# Side-chain swaps in a nanobody against a CoA-binding domain protein

The target is a CoA-binding domain-containing protein from Bacteroidota: MSDKKKTVVLGASPNPDRYSFLAVNKLTAHGHPVVAIGKKAAQIGNIPISTDHPSQEDVDTVTLYMNPGNQKEYYDYIMNLHPKRIIFNPGTENDELAKMAGEKGIDTLEACTLVLLSTGQY

The starting nanobody, numbered sequentially along its chain: QVQLVESGGGLVQAGGSLRLSCAASGRLDSNYLMGWFRQAQGKEREFVATIFLIDGFTYYTNSVKGRFTISRDDATNTVYLQMNSLKPEDTAIYYCAAFNLLSSGDELSSSRADYWGQGTQVTVSS

Computed backbone of the complex, before any changes:
């Protein structure tokens, strides 16, 4: 229980050529509950990709797989999720969102989710 | 500069096996993933299998699960693709590639790869 981190993956893709696809699979293989949100309704294994912004409770982590411009539509959603942390994967760094998160006591981290999982630092 | 050299391709009958090798000419640090991709004639290149150099985690595209196994030998800087129960639809040029997980970008494409091999042909006859 304490070592499972419910994770919202923003920018999920059904394309196995995308790091977000691998992240959903690796999070699932590590036993983390995953909510996948992206532009195309699809499946990654048993995990559906939603195009909606569904309410979620007890979100530990939001991990971002989209550029800062595409993040703007999710600002209110992310703040309403009240995660413990936001991970900015390489190329997704966003000072505006990081400042908003800091004002609400949400931790932020610039790191590769796949590397954190692989090294036991997730 | 690291070079990737594939070997082990060839002609095989359906149901047969081949083992592909991808030898790296130098060390890749642990922040890389390595993978196999394939391109059939007239089709786009597609993902086949990957292995994370940090922890050995593997992932396979659904069409090869249970038939293909990716592995590595750190002592020789070589990644393998063991292909069993081969089918005519596995016919393709197979490419090895290496991607740095810490680089910007979100996809496994030729524009993101630090290194690609030249490819090795696999032909599966009925």
């Amino acid at each position: 229980m304490s070592d499972k981190k419910k994770t919202v993956v923003l920018g999920a893709s059904p394309n196995p050529d995308r790091y977000s696809f691998l992240a959903v699979n690796k999070l699932t293989a590590h036993g983390h509950p995953v909510v996948a949100i992206g532009k195309k309704a699809a499946q990654i294994g048993n995990i559906p990709i939603s195009t909606d912004h569904p309410s979620q409770e007890d979100v530990d982590t939001v991990t971002l797989y989209m550029n800062p411009g595409n993040q703007k539509e999710y600002y209110d959603y992310i703040m309403n999720l009240h995660p413990k942390r936001i991970i900015f994967n390489p190329g997704t760094e966003n000072d505006e969102l990081a400042k908003m998160a800091g004002e609400k006591g949400i931790d932020t981290l610039e790191a590769c989710t796949l590397v954190l999982l692989s090294t036991g630092q997730y | 500069q690291v070079q990737l050299v594939e070997s082990g391709g060839g002609l095989v009958q359906a149901g047969g096996s081949l083992r592909l090798s991808c030898a790296a000419s130098g060390r890749l640090d642990s922040n890389y993933l390595m993978g196999w991709f394939r391109q059939a004639q007239g089709k786009e290149r597609e993902f086949v299998a990957t292995i994370f150099l940090i922890d050995g985690f593997t992932y396979y595209t659904n069409s090869v699960k249970g038939r293909f196994t990716i592995s590595r030998d750190d002592a020789t800087n070589t990644v393998y693709l063991q292909m069993n129960s081969l089918k005519p639809e596995d016919t393709a040029i197979y490419y090895c590639a290496a991607f740095n997980l810490l680089s910007s970008g979100d996809e496994l494409s030729s524009s993101r790869a630090d290194y690609w091999g030249q490819g090795t042909q696999v032909t599966v006859s009925s």

None of these binders has been made or assayed; all structures and binding effects are predictions.

## D55N and L102E

In the binder's CDR2, D55 forms a salt bridge with target K26 and rests against S118. In CDR3, L102 grazes target P90, C112 and V115. Predicted affinity falls sharply, and the starting design remains the parent. The mutant has no reliable pose; losing the charge pair or placing a carboxylate beside nonpolar residues could be responsible.

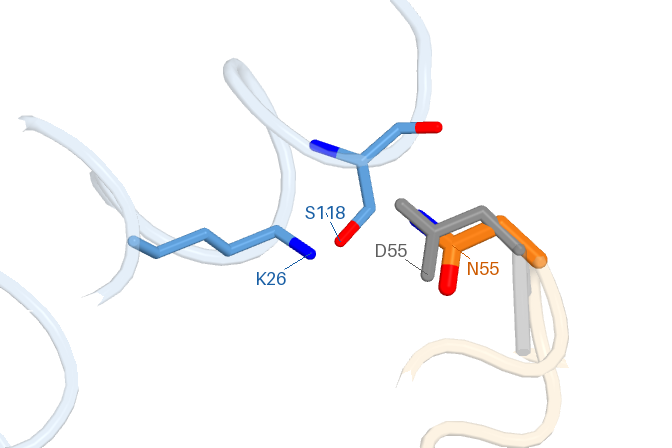
D55N near target K26 and S118, with the mutant overlaid on the parent's pose (old side chain gray, new orange, target residues blue). Throughout, dashed lines are the polar contacts of just the one model drawn; only those that persist from model to model count as bonds in the text.

## L102F and E107K

The lightly engaged L102 becomes aromatic, while CDR3's E107, salt-bridged to target R18, reverses charge. The pair is predicted to be very damaging and is dropped. F102 packs against target C112 and V115, and K107 against D17 and the like-charged R18. Binder I54 loses target V115 and binder L101 loses Y19 and L114, so the bulkier ring may be displacing its neighbors.

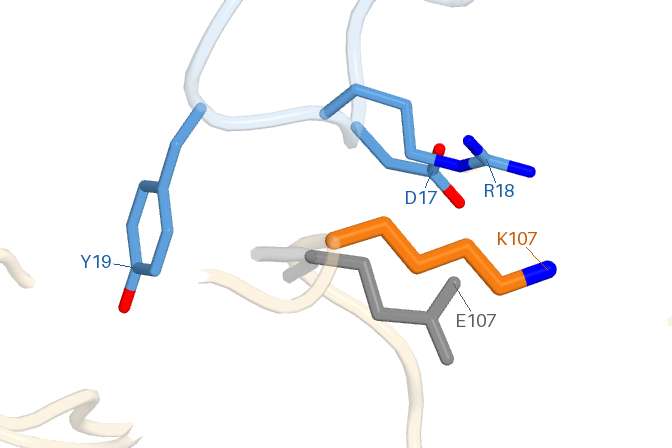
E107K beside target D17, R18 and Y19.

## Y59W and R112I

Y59 in CDR2 lies against target helix residues F21, L22 and N25; CDR3's R112 has no stable contact. Predicted affinity falls steeply, leaving the parent unchanged. No dependable pose emerges, though an indole may be too large for the tyrosine's site.

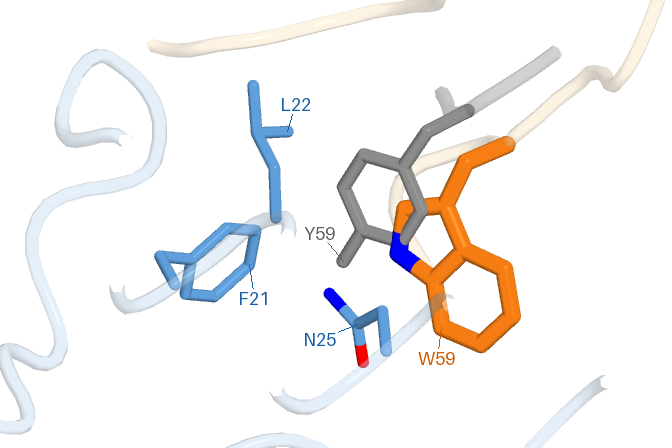
Y59W with target F21, L22 and N25.

## F57H and N100Q

CDR2's F57 covers target K26 and A29, and CDR3's N100 brushes target Y19. This mutant is predicted to be highly damaging and is discarded. Its placement is uncertain. Histidine offers less nonpolar surface and glutamine needs more room, either of which might matter.

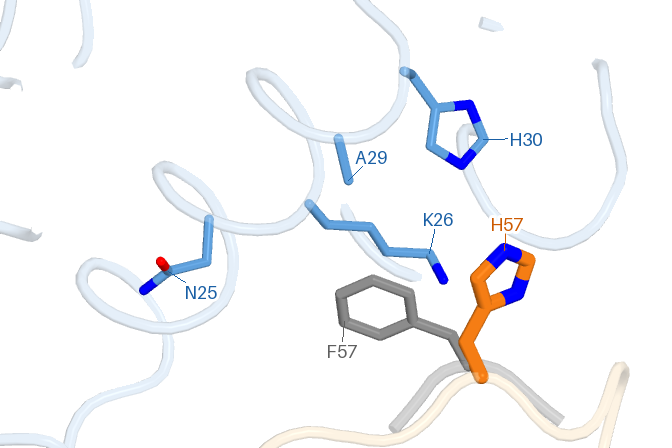
F57H overlaid on the parent's pose, near target N25, K26, A29 and H30.

## S104D and L108I

Both swaps are in CDR3. S104 skims target P90 and G91, while L108 packs on target D17 and Y19 and shares a backbone hydrogen bond with D17. A large fall in predicted affinity rules the pair out. D104 presses against P90 and G91, but I108 only grazes target R18 and N67. Binder L101 loses Y19 and binder D106 loses its salt bridge to R18, suggesting that the loop has shifted.

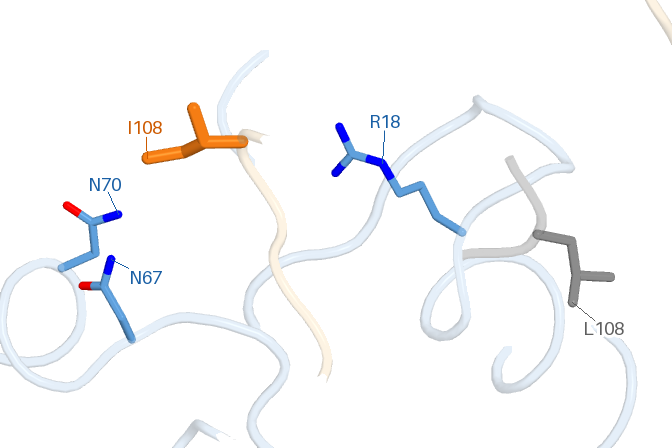
L108I near target R18, N67 and N70, with the parent overlaid on the mutant's pose.

## F57W and N100S

Binder F57, on target K26 and A29, grows larger, and binder N100, at the edge of target Y19, shrinks. Predicted affinity rises, and this mutant becomes the parent. W57 lies across N25 and K26, and S100 hydrogen-bonds to Y19 through its backbone. Binder D106 also gains hydrogen bonds to the backbone of target Y19 and S20. The smaller serine may let CDR3 settle closer, although the broader ring could contribute too.

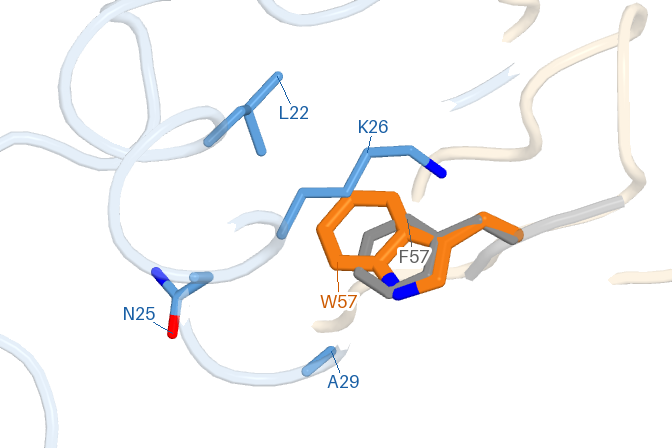
F57W with target L22, N25, K26 and A29.

## S100R and L108I

Binder S100 holds the new bond to target Y19, and binder L108 contacts target D17 and Y19. The swaps are predicted to be damaging, so the parent stays. I108 preserves the leucine's contacts this time, whereas R100 loses the hydrogen bond. Position 100 seems to suit a small residue.

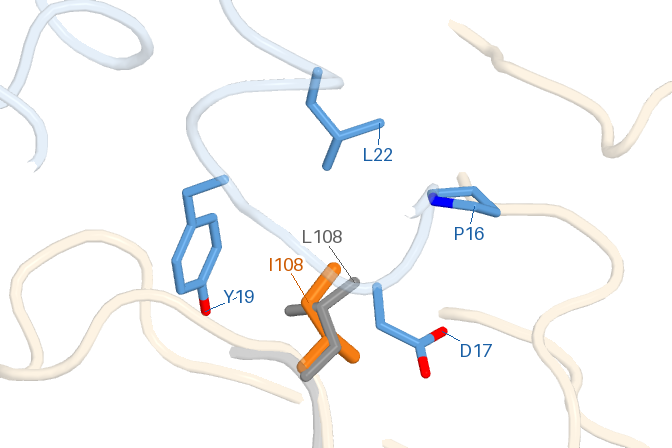
L108I with target P16, D17, Y19 and L22.

## T50I and L102S

CDR2's T50 only just reaches target L22, and CDR3's L102 brushes target P90, C112 and V115. Predicted affinity falls, and neither swap is kept. I50 packs against L22, but S102 makes no lasting contact, and binder S100 and D106 each lose a hydrogen bond to target Y19. The leucine may help position CDR3 despite its light touch.

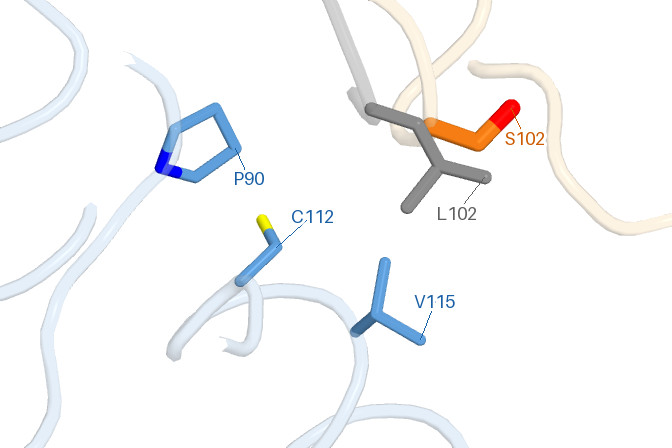
L102S near target P90, C112 and V115.

## I54V and D55I

In CDR2, I54 sits on target V115, S118 and T119, next to the bridge between binder D55 and target K26. Changing both is predicted to be severely damaging, and the parent stands. The mutant cannot be placed with confidence. Valine has less reach and isoleucine cannot pair with lysine, so both anchors may be weakened.

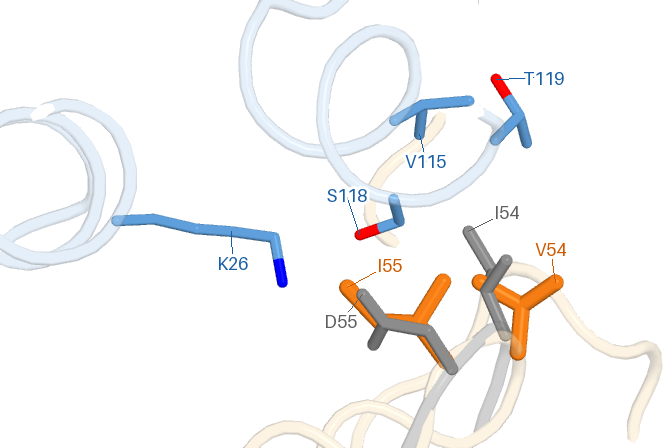
D55I and I54V overlaid on the parent's pose, near target K26, V115, S118 and T119.

## G56D and D106G

CDR2's G56 has no steady partner. CDR3's D106 forms a salt bridge with target R18 and hydrogen-bonds to the backbone of Y19 and S20. The combination is predicted to be advantageous and becomes the parent. G106 keeps only the backbone-to-backbone bond with Y19, D56 finds no partner, and binder F52 gains contact with target K26. The contacts do not readily explain the gain, though glycine might ease backbone strain.

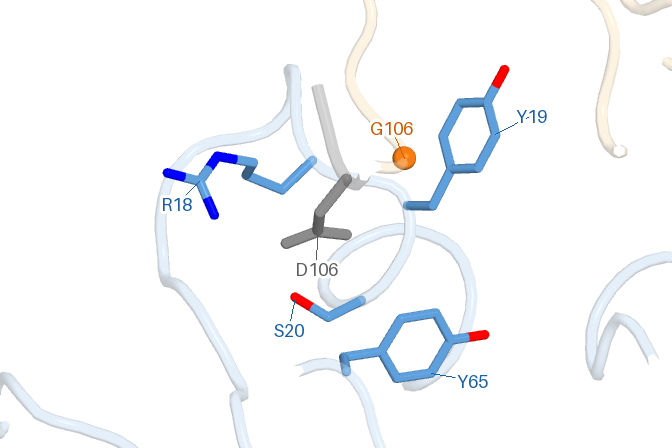
D106G with target R18, Y19, S20 and Y65.

## L101H and L102M

Binder L101 packs among target Y19, L114 and V115, with binder L102 at the rim of that patch. Predicted affinity falls a long way, and the mutant is set aside. H101 makes a backbone hydrogen bond to Y19 but loses the packing, and M102 grazes target P90 and C112. Binder F52 slides from target L22 and K26 toward V115 and S118. A polar ring probably fills this hydrophobic site poorly.

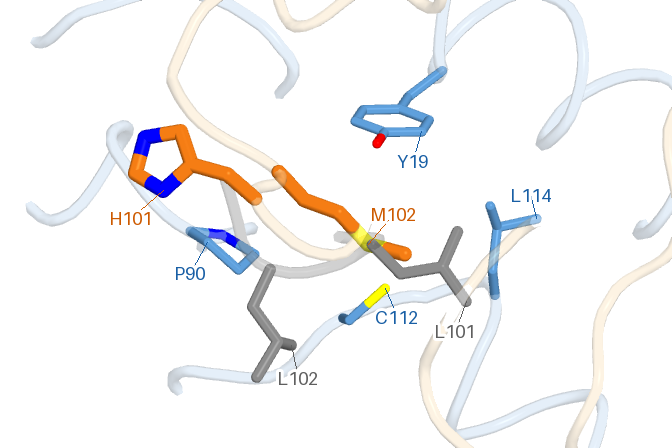
L101H and L102M near target Y19, P90, C112 and L114, with the parent overlaid on the mutant's pose.

## N31Y and F52Q

CDR1's N31 lightly touches target V115, and CDR2's F52 packs against target L22, K26 and L114. This pair is predicted to be damaging and is not retained. Y31 takes up V115 as binder I54 loses it, and Q52 hydrogen-bonds to target K26 and S118. Those bonds may not repay the loss of aromatic packing.

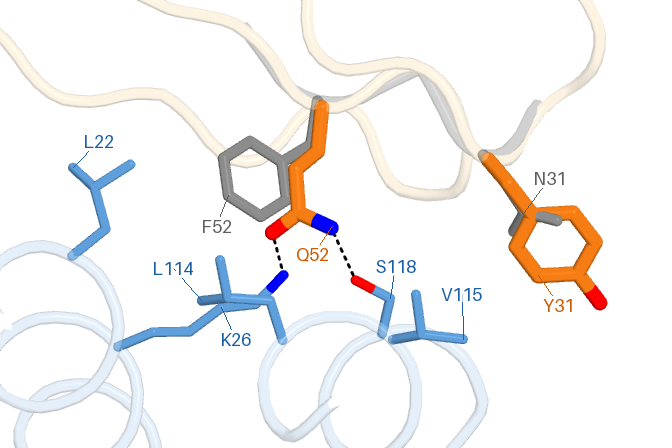
F52Q and N31Y with target L22, K26, L114, V115 and S118.

## E107K and R112T

Binder E107 still forms its salt bridge with target R18, and binder R112 has no steady target contact. Predicted affinity rises, making this the new parent. K107 packs along target D17 and R18, while T112 stays out of contact. Lysine may suit the acidic D17, but neither swap is isolated. Its earlier failure therefore probably reflects the accompanying L102F or the different parent.

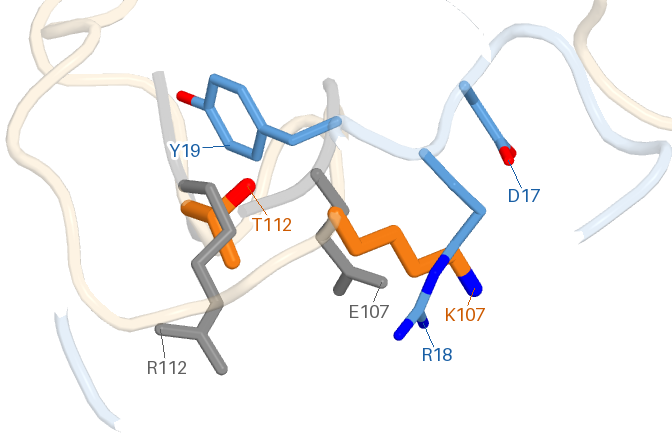
E107K and R112T, shown with target D17, R18 and Y19.

## L101Q and S104K

Binder L101 spans target Y19, L114 and V115, and binder S104 skims target P90 and G91. With these swaps predicted affinity falls, and the parent is kept. K104 packs on P90 and G91, but Q101 retains only V115, and binder F52 loses target K26. As with histidine, polarity at 101 appears to cost hydrophobic contact.

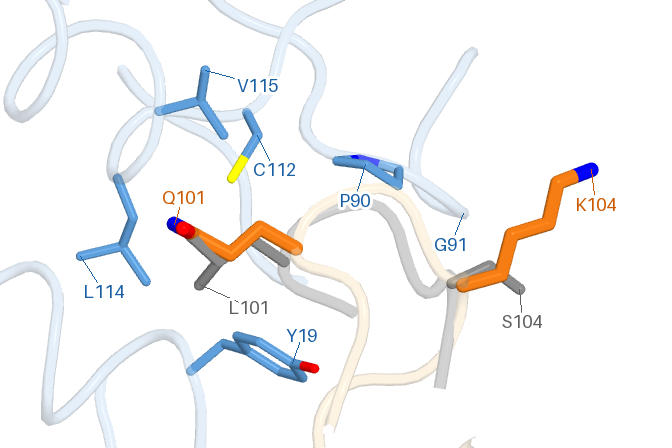
L101Q and S104K with target Y19, P90, G91, C112, L114 and V115.

## Y59F and L108V

Binder Y59 lies on target F21, L22 and N25, and binder L108 on target D17 and Y19. Trimming both is predicted to be strongly damaging, so neither swap carries forward. F59 loses L22, and V108 loses D17 along with the backbone bond. Both sites may need the full reach of their original side chains.

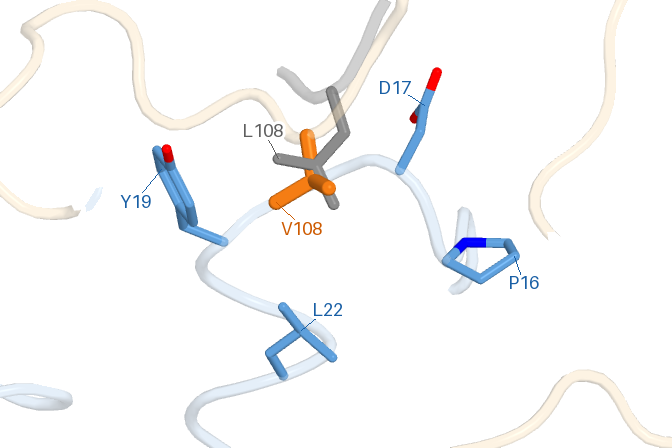
L108V with target P16, D17, Y19 and L22.

## L33F and Y59Q

CDR1's L33 grazes target Y19 and L22, while CDR2's Y59 covers target F21, L22 and N25. The fall in predicted affinity is large, and the parent remains. F33 packs on target L22 and L114; Q59 hydrogen-bonds to N25 but loses F21. Binder F52 and L101 also change partners, so crowding at 33 may compound the missing ring at 59.

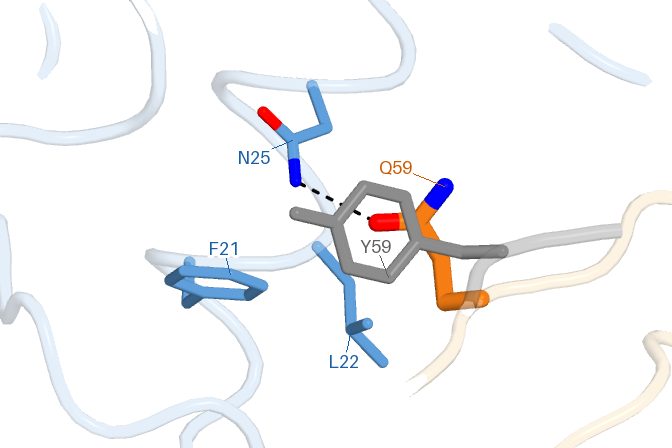
Y59Q with target F21, L22 and N25.

## I54L and G106P

Binder I54 contacts target V115, S118 and T119, and binder G106 bonds to the backbone of target Y19. The swaps are predicted to be tolerated, with affinity about unchanged, and the parent is retained. L54 and P106 preserve these contacts, while binder S103 picks up Y19 as binder L101 releases it. Position 106 seems to serve mainly through its backbone, and proline's fit argues against a need for flexibility.

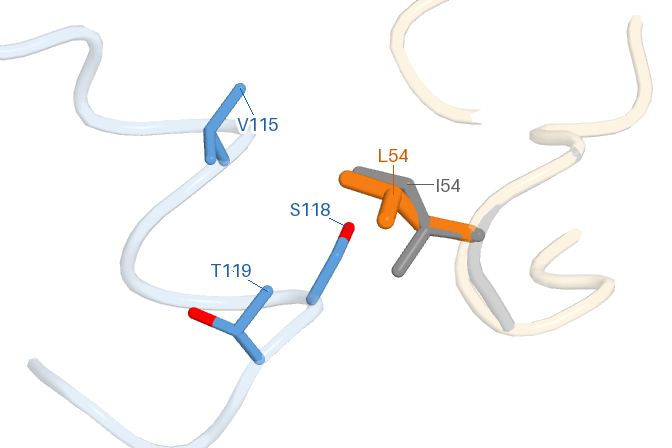
I54L with target V115, S118 and T119.

## What the predictions favor

The best design carries G56D, F57W, N100S, D106G, E107K and R112T. It has a confidently modelled interface and much higher predicted affinity than the start: QVQLVESGGGLVQAGGSLRLSCAASGRLDSNYLMGWFRQAQGKEREFVATIFLIDDWTYYTNSVKGRFTISRDDATNTVYLQMNSLKPEDTAIYYCAAFSLLSSGGKLSSSTADYWGQGTQVTVSS

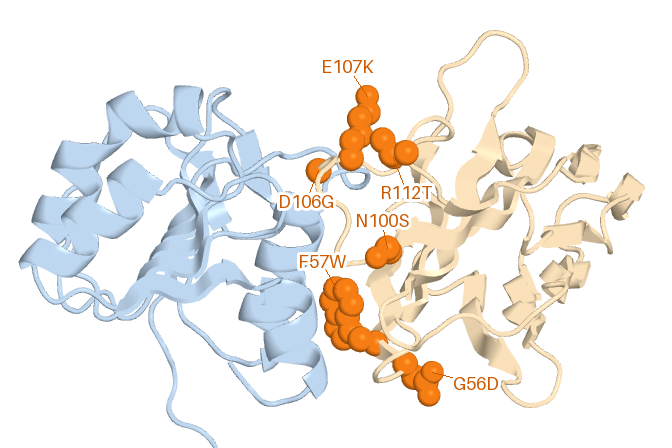
The final complex, with the target pale blue, the binder pale orange and side chains that differ from the start as orange spheres.

Because swaps came in pairs, single-position preferences are inferences. In CDR2, the predictions favor aromatics against the target's helices: F52 on K26 and L114, W57 on N25 and K26, and Y59 on F21, L22 and N25. They also favor isoleucine or leucine at binder 54, against target V115, S118 and T119, and an acidic D55 paired with target K26. Framework F47 rests on target P16, though it was never varied.

In CDR3, the preferred residues are leucine at 101, for target Y19, L114 and V115, and leucine at 102 beside it. Backbone hydrogen bonds matter too: a small S100 and glycine or proline at 106 bind target Y19 in the models, and L108 pairs with target D17. Salt bridges to target R18 appear dispensable, and lysine fits at binder 107.

The predictions argue against polar replacements at binder 52 and 101, long side chains at 100, shortening L108, and replacing D55 or Y59. Added packing at the margins does not appear to compensate when these central contacts are disturbed.